Trials of an antibody Fv against a domain of acetolactate synthase

The target was acetolactate synthase from an alphaproteobacterium, in a sequence that may represent only one domain of the enzyme. The enzyme catalyzes an early step in the synthesis of branched-chain amino acids.

Target sequence: MTRNTPSLEHIRIEFACEEGALRRTLGVIEARGFSVRSMQMGSDGDRAVMTLALAPMDPSRRIDTLLRQLDRVYAVENAIHLSNDTRVAEVVHVANG

The site combined one face of a helix (I63, D64, L67, R68, D71, R72), the loop after it (V73 to V76), the strand that followed (E77 to H81), and a neighboring patch of A16, E18, D46 and R47. It was rich in charge, with acidic D64, D71, E77 and D46 set among basic R68, R72 and R47, while L67, Y74 and I80 offered greasier surface.

The binder was an antibody Fv, with a heavy and a light variable domain. Residues are numbered sequentially along each chain.

Starting binder: VH: EVKLVESEGGLVQPGSSMKFSCTASGFTFRVKDMAWVRQVPGKGLEWVANISDDGSKKDYLDSLKSRFIISRDNAKNILYLQMSSLKSEDTATYYCARIKGGTAYPYWGQGTTLTVSS VL: DIVMTQSQKFMSTSVGDRVSVTCKASQNIGNNLAWYQQKPGQSPKALIYSASYRLSGVPDRFTGSGSGTDFTLTINNVQSEDLAYFCQQTYTSKWTFGGGTKLEIK

In the starting model, heavy R30 paired with D64, heavy K32 and K100 with D71, and heavy D53 with R68. Light Y49 lay against Y74, and light S56 hydrogen-bonded to E77. Structures and outcomes alike were computed: a structure prediction model's own confidence in the interface stood in for binding, and nothing was tested in the laboratory. Each trial was compared with the best design so far, called the template.

1. The first trial combined heavy V31->T/K32->I with light K94->P. Heavy V31 lay against D64, L67 and R68 of the target, heavy K32 packed on D71 and formed a salt bridge with it, and light K94 had no steady contact. Relative to the template, the combination was predicted to bind better, and all three changes were carried forward. T31 kept the neighbors of V31, and I32 still packed on D71 without the salt bridge. Elsewhere, heavy K100 lost its salt bridge with D71, while light Y53 gained contact with E18. One possible reason is that a lysine must shed water to pair with an acid, which can cancel much of the benefit.

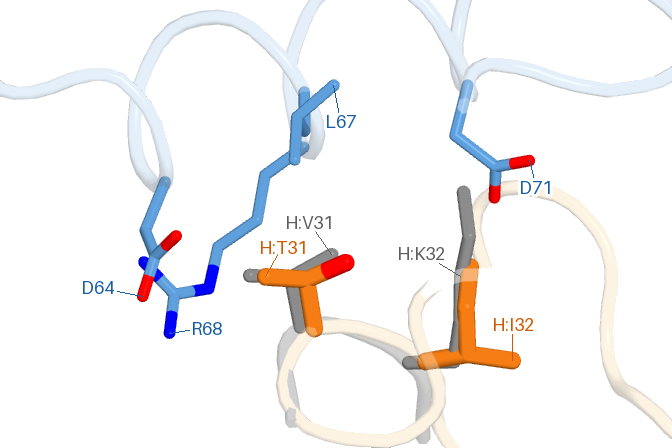
Close-up of heavy V31->T/K32->I, with the old side chains gray, the new ones orange, and target residues D64, L67, R68 and D71 blue. Each close-up shows one of several predicted models, with close polar atoms joined by dashes; the text goes by what most predictions agree on, which may be fewer bonds.

2. Heavy R98->Y/K100->R altered two basic residues of CDR-H3. In the template, R98 formed a salt bridge with D71 and a hydrogen bond to N78, while the K100 side chain hydrogen-bonded to the backbone of D71, V73 and V76 and packed on Y74. Computationally, the binder carrying both changes bound very unfavorably compared with the template, which was kept. The model could not place the variant reliably, so no new contacts could be read. Tyrosine cannot replace the positive charge of R98 beside D71, which may have contributed, but the two changes were not separated.

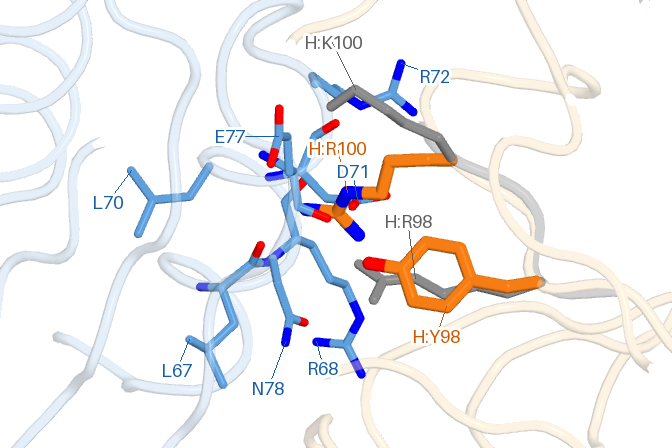
Close-up of heavy K100->R/R98->Y, the variant laid onto the earlier design's pose, with target residues L67, R68, L70, D71, R72, E77 and N78.

3. Heavy T28->D/D53->W followed. T28 packed on L67 and hydrogen-bonded to the backbone of H81; D53 packed on R68 and formed a salt bridge with it. The predicted grip of this variant on the target loosened greatly, and the template stood. The new side chains had no dependable position in the model. Tryptophan carries no charge to pair with R68, a likely part of the loss, though T28->D may have mattered as much.

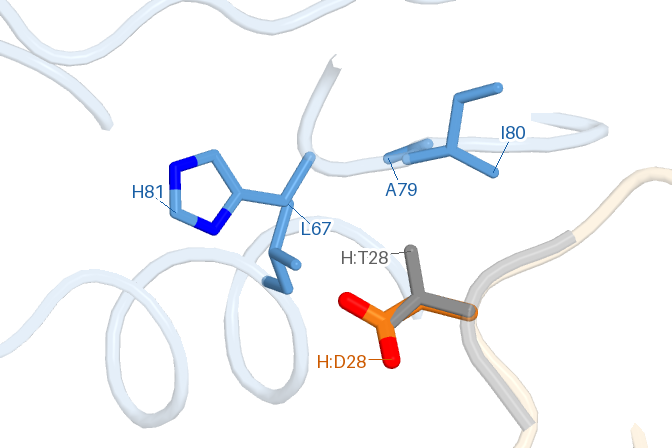
Close-up of heavy T28->D, with target residues L67, A79, I80 and H81.

4. Heavy F27->Y/K100->Y was tried next. F27 made only slight contact with N78 and I80, whereas K100 held the backbone of D71, V73 and V76 and packed on Y74. Binding to the target dropped sharply, per model, and neither change was kept. Again no trustworthy arrangement emerged. Since F27 touched so little, the loss of the lysine's charge near D71 is the more natural suspect, but the trial did not isolate it.

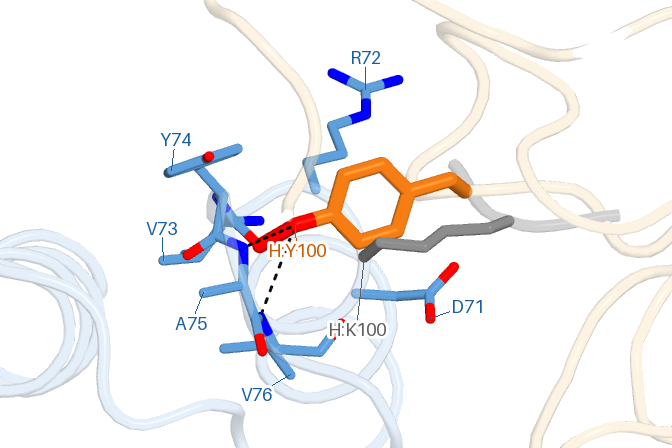
Close-up of heavy K100->Y, with target residues D71, R72, V73, Y74, A75 and V76.

5. This trial joined heavy D53->E/Y107->H with light Y53->H. Heavy D53 packed on and paired with R68, heavy Y107 hydrogen-bonded to the backbone of E77, and light Y53 hydrogen-bonded to E18 while packing on E18 and Y74. Relative to the template, the variant was predicted to bind worse, and the template was retained. E53 preserved both contacts with R68, but H107 lost steady contact and light H53 kept only its packing on Y74. The two missing hydrogen bonds may explain the decline, with their shares unknown.

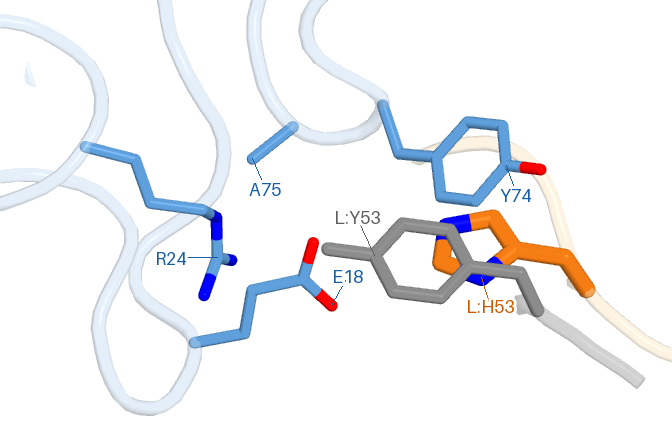
Close-up of light Y53->H, with target residues E18, R24, Y74 and A75.

6. Heavy T31->V/I32->K restored the starting residues at both positions while leaving light P94 in place. T31 lay against D64, L67 and R68, and I32 packed on D71. Computationally, the binder carrying the restored pair bound unfavorably compared with the template, so T31 and I32 stayed. V31 kept the same neighbors, and K32 regained its salt bridge with D71. The trial tied a predicted benefit to the T31 and I32 pair, without dividing it between them. It also suggested that the extra salt bridge did not repay the cost of stripping water from a lysine.

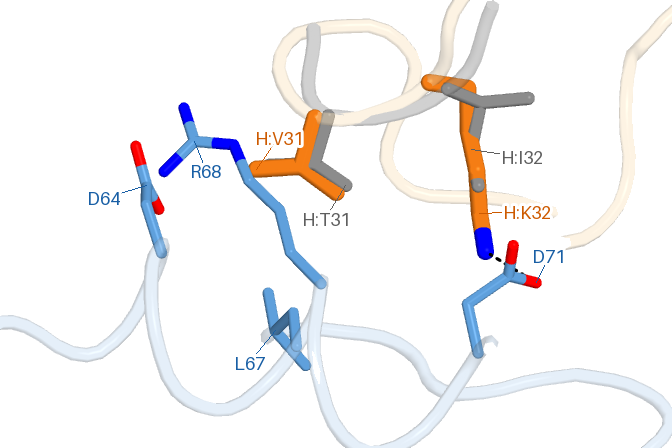
Close-up of heavy T31->V/I32->K, with target residues D64, L67, R68 and D71.

7. Light S50->K/S56->Y turned to CDR-L2. S50 hydrogen-bonded to Y74 and packed on it; S56 packed on A16 and hydrogen-bonded to E77. The predicted grip of the variant loosened, and both serines were retained. K50 still packed on Y74 but lost the hydrogen bond, while Y56 spread over D46, R47 and E77 without bonding to E77. More surface was covered at position 56, yet polar contacts were lost at both positions, which may account for the result.

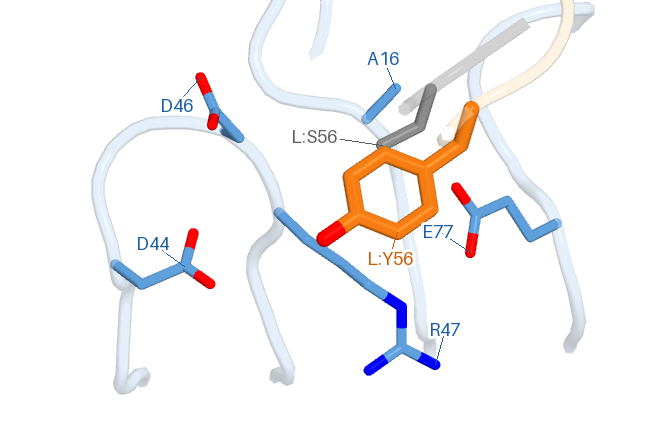
Close-up of light S56->Y, with target residues A16, D44, D46, R47 and E77.

8. Heavy T28->S/R98->Q/K100->R changed three contact residues together. T28 packed on L67 and bonded to the backbone of H81, R98 paired with D71 and bonded to N78, and K100 held the backbone of D71, V73 and V76 while packing on Y74. Binding dropped sharply, per model, and the template was unchanged. The variant had no reliably modelled interface. Glutamine is polar but uncharged, so losing the pairing of R98 with D71 is one plausible cause among three changes.

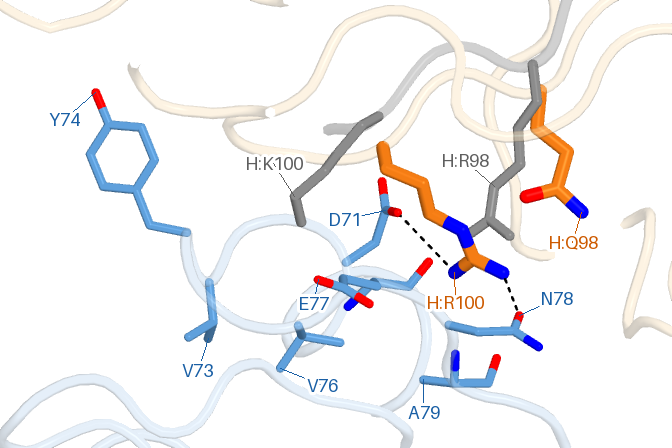
Close-up of heavy K100->R/R98->Q, with target residues D71, V73, Y74, V76, E77, N78 and A79.

9. Heavy A104->G and light W95->F were changed together, and neither original residue had steady contact with the target. Relative to the template, the pair was predicted to bind better, and both changes were carried forward. The new residues also stayed clear of the target, but neighboring heavy T103 now packed on Y74. Glycine's small size may have let the loop settle differently, though the contacts explain little and the two changes were not separated.

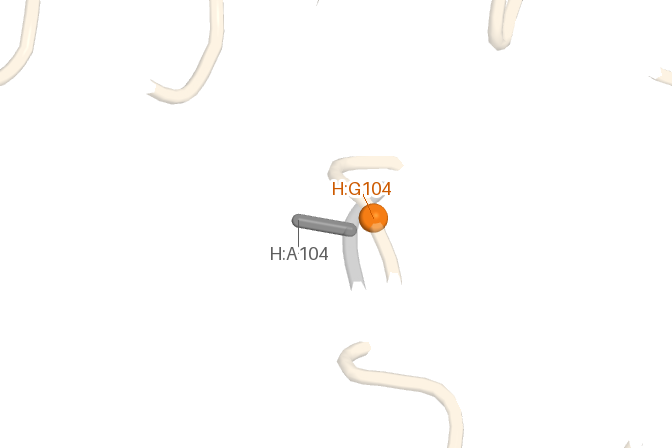
Close-up of heavy A104->G, with no target residue close enough to be drawn.

10. Light N31->S/N32->S/Y91->L changed three residues without steady target contact. Computationally, the binder carrying them bound comparably to the template, and they were not adopted. None of the new side chains reached the target. Elsewhere, heavy D53 gained packing on R68, and light Y53 gained a hydrogen bond to the backbone of A75. These small gains brought no predicted advantage, and the contacts do not show why.

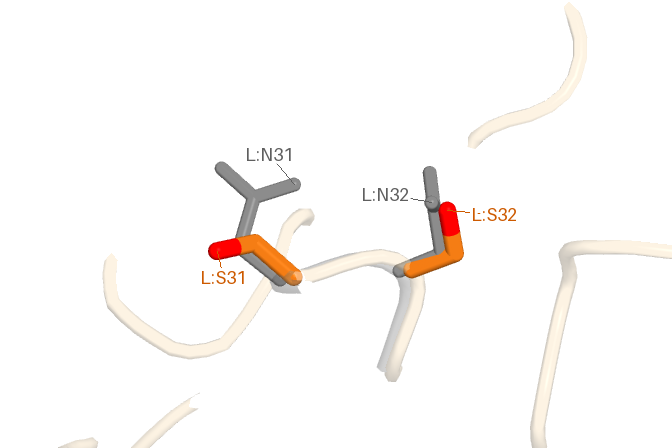
Close-up of light N31->S/N32->S, with no target residue close enough to be drawn.

11. Heavy D53->T/R98->S/K100->R combined three changes at charged positions. D53 paired with R68, R98 paired with D71 and bonded to N78, and K100 bonded to the backbone of D71, V73 and V76 and packed on Y74. The predicted grip of the variant loosened greatly, and the template was kept. No dependable pose was available to compare. Threonine and serine removed two charges that had faced opposite charges on the target, a reasonable explanation, although K100->R may also have contributed.

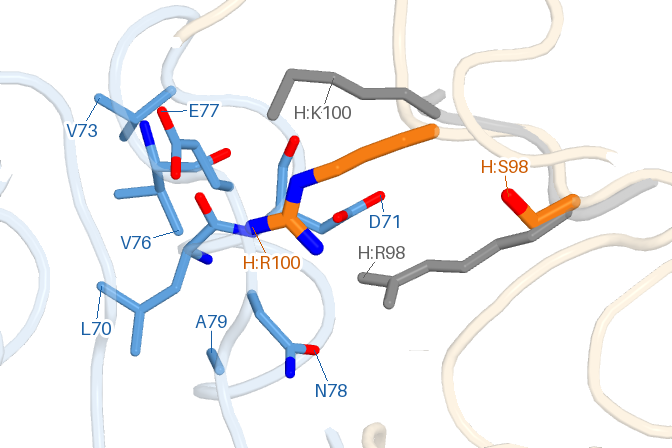
Close-up of heavy K100->R/R98->S, the variant laid onto the earlier design's pose, with target residues L70, D71, V73, V76, E77, N78 and A79.

12. Heavy R30->T was paired with light Y53->F. R30 packed on D64, formed a salt bridge with it and hydrogen-bonded to H81; Y53 hydrogen-bonded to E18 and packed on E18 and Y74. Binding fell far, per model, and neither change was kept. T30 had only slight contact with D64 and R68. F53 packed on E18, Y74 and A75 but could not hydrogen-bond through its side chain. New backbone hydrogen bonds from light S56 to E77 and light G57 to D46 did not compensate. The lost charge pairing at D64 is the likeliest reason, though not an isolated one.

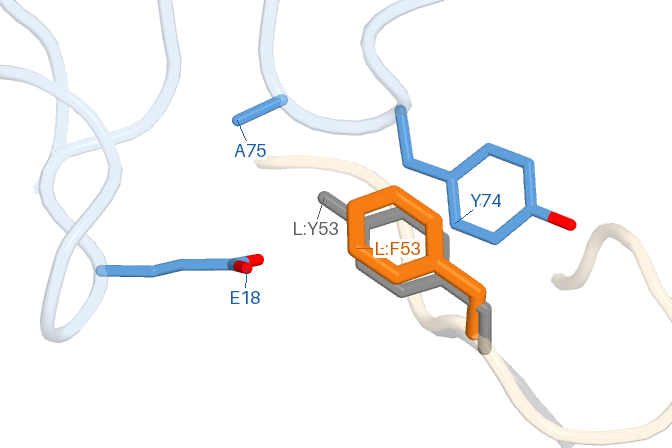
Close-up of light Y53->F, with target residues E18, Y74 and A75.

13. Heavy F27->Y/T28->A/K100->R was next. F27 made slight contact with N78 and I80, T28 packed on L67 and bonded to the backbone of H81, and K100 held the backbone of D71, V73 and V76 and packed on Y74. Relative to the template, the variant was predicted to bind much worse, and the template remained. Its interface could not be modelled with confidence. Alanine cannot make the side-chain hydrogen bond of T28, and arginine, though still positive, is bulkier than lysine; either could have contributed.

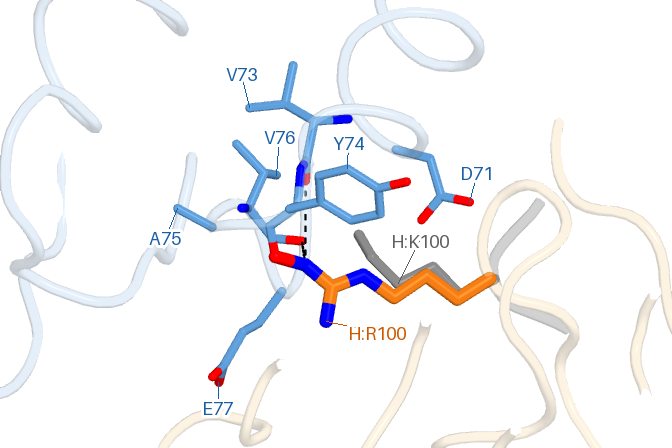
Close-up of heavy K100->R, with target residues D71, V73, Y74, A75, V76 and E77.

14. Heavy P106->F was combined with light N31->S/Y91->L, all at positions without steady target contact. Computationally, the binder carrying the three changes bound favorably compared with the template, and all were carried forward. The new residues still did not touch the target. Around them, light Y49 gained packing on Y74 and a hydrogen bond to its backbone, and heavy K100 moved its packing from Y74 to D71. Heavy Y107 lost its bond to the backbone of E77, and light S50 its bond to Y74. Both light changes had appeared in the neutral tenth trial, so P106->F is the likelier source of the gain, perhaps because a large aromatic residue helps steady the loop.

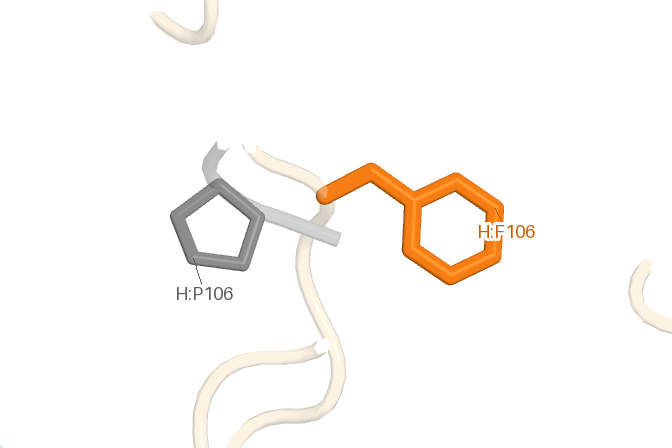
Close-up of heavy P106->F, with no target residue close enough to be drawn.

15. Heavy T28->I/R30->H was joined by light S56->W. T28 packed on L67 and bonded to the backbone of H81; R30 packed on and paired with D64 and bonded to H81; S56 packed on A16, D46 and R47 and hydrogen-bonded to E77 through both backbone and side chain. The predicted grip loosened greatly, and the template was kept. I28 packed on L67 and I80 without the hydrogen bond. H30 still bonded to D64 but lost the salt bridge, and W56 lost A16 and its side-chain bond to E77. The added bulk apparently did not repay the lost polar contacts, though no single change can be blamed.

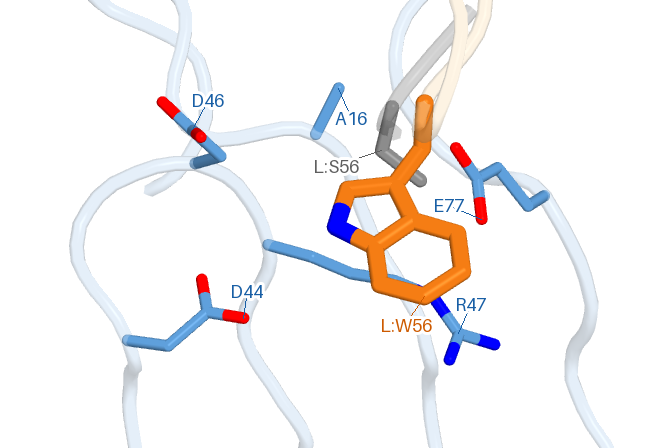
Close-up of light S56->W, with target residues A16, D44, D46, R47 and E77.

16. Heavy G26->S/D53->H/I99->L was tried. G26 made a backbone hydrogen bond to N78, D53 paired with R68, and I99 only grazed D71. Binding to the target dropped sharply, per model, and none of the changes was adopted. The whole pose shifted, and all three new residues lacked steady contact. Heavy K100 and T103 and light Y49 also lost contacts. Histidine lacks the negative charge that D53 offered R68, which may have helped unsettle the pose, but the other changes cannot be excluded.

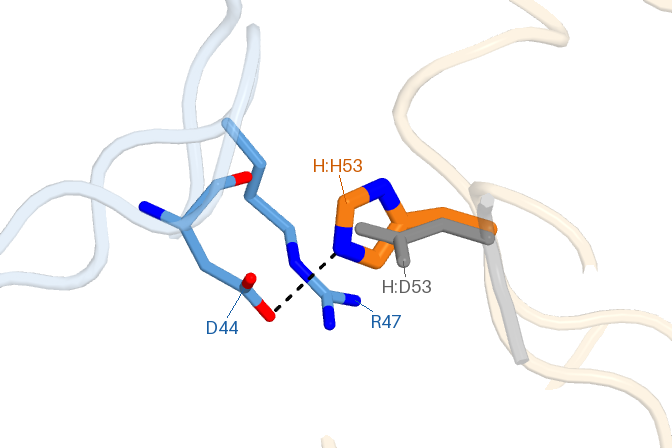
Close-up of heavy D53->H, the old binder laid onto the new pose, with target residues D44 and R47.

17. Heavy K100->L/G102->Y was combined with light S56->W. K100 bonded to the backbone of D71, V73 and V76 and packed on D71, G102 lightly touched R72, and S56 packed on A16, D46 and R47 and bonded to E77. Relative to the template, the variant was predicted to bind much worse, and the template stood. The model gave no reliable placement. Leucine can neither carry the charge nor form the side-chain hydrogen bonds of K100, a probable contribution that the two added aromatic residues obscure.

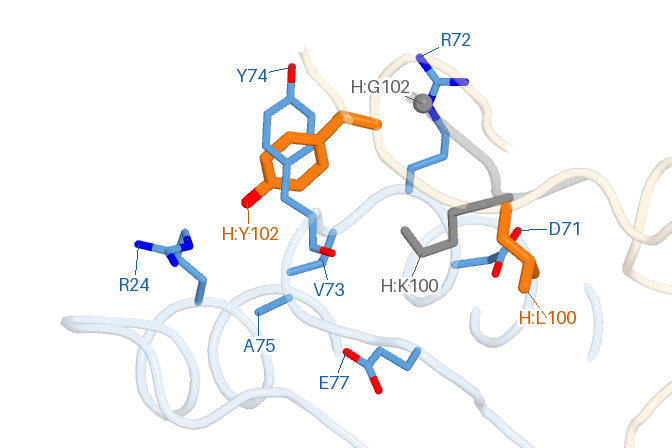
Close-up of heavy K100->L/G102->Y, the variant laid onto the earlier design's pose, with target residues R24, D71, R72, V73, Y74, A75 and E77.

18. Heavy R98->K was paired with light S56->E. R98 formed a salt bridge with D71 and hydrogen bonds to N78 and the backbone of E77; S56 packed on A16, D46 and R47 and bonded to E77. Computationally, the binder carrying both changes bound very unfavorably compared with the template, which was retained. K98 made only slight contact with D71 and E77, while E56 packed on D46 and R47 with its negative charge close to that of D46. Repulsion there, together with the weaker reach of K98, may explain the loss.

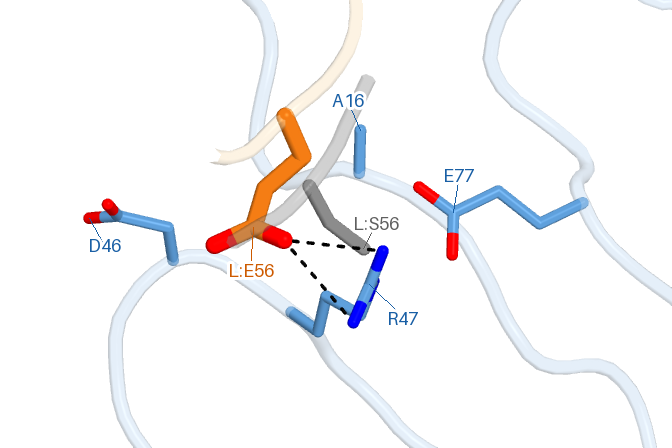
Close-up of light S56->E, with target residues A16, D46, R47 and E77.

The best design was therefore the one reached in the fourteenth trial. It carried heavy V31->T/K32->I/A104->G/P106->F and light N31->S/Y91->L/K94->P/W95->F, and was predicted to bind far better than the starting binder.

Final binder: VH: EVKLVESEGGLVQPGSSMKFSCTASGFTFRTIDMAWVRQVPGKGLEWVANISDDGSKKDYLDSLKSRFIISRDNAKNILYLQMSSLKSEDTATYYCARIKGGTGYFYWGQGTTLTVSS VL: DIVMTQSQKFMSTSVGDRVSVTCKASQNIGSNLAWYQQKPGQSPKALIYSASYRLSGVPDRFTGSGSGTDFTLTINNVQSEDLAYFCQQTLTSPFTFGGGTKLEIK

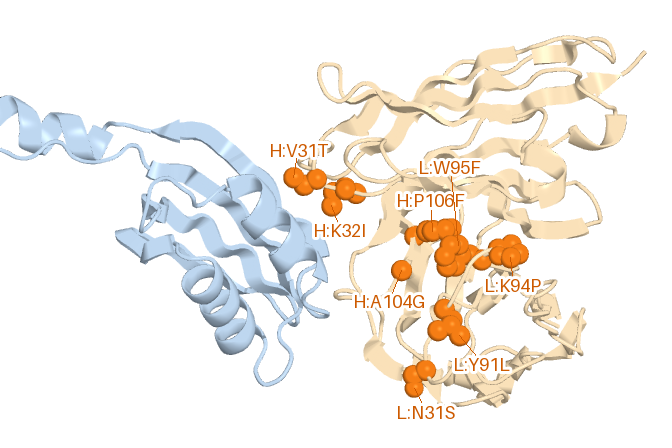
The whole final complex, with the target pale blue, the binder pale orange, and the side chains that differ from the start shown as orange spheres.

Taken together, the predictions favored a binder that met the target's charges with opposite ones. Heavy R30 faced D64, heavy D53 faced R68, and heavy R98 and K100 gathered around D71, E77 and the loop after the helix. Arginine was favored at 98, where tyrosine, glutamine, serine and lysine all appeared in much weaker predicted variants. Lysine was favored at 100, where even arginine did so repeatedly, although always alongside other changes. At 53 an acid seemed to be needed: glutamate kept the contact with R68, in a variant that was only moderately worse by prediction.

Not every possible salt bridge was worth having, since isoleucine at heavy 32, together with threonine at 31, was preferred to the original lysine and valine. Heavy T28 suited its place as a small residue that both packed on L67 and hydrogen-bonded to H81; aspartate, serine, alanine and isoleucine all featured in poorer predictions, never alone.

On the light chain, tyrosines at 49 and 53 suited Y74, and a small polar serine suited position 56. The predictions favored avoiding bulky aromatic residues there, or an acid near D46. Finally, some predicted gains came with changes that never touched the target, around the heavy CDR-H3 and in the light CDRs. Such supporting positions merit exploration once the charged contacts are in place, though their individual contributions remain unresolved.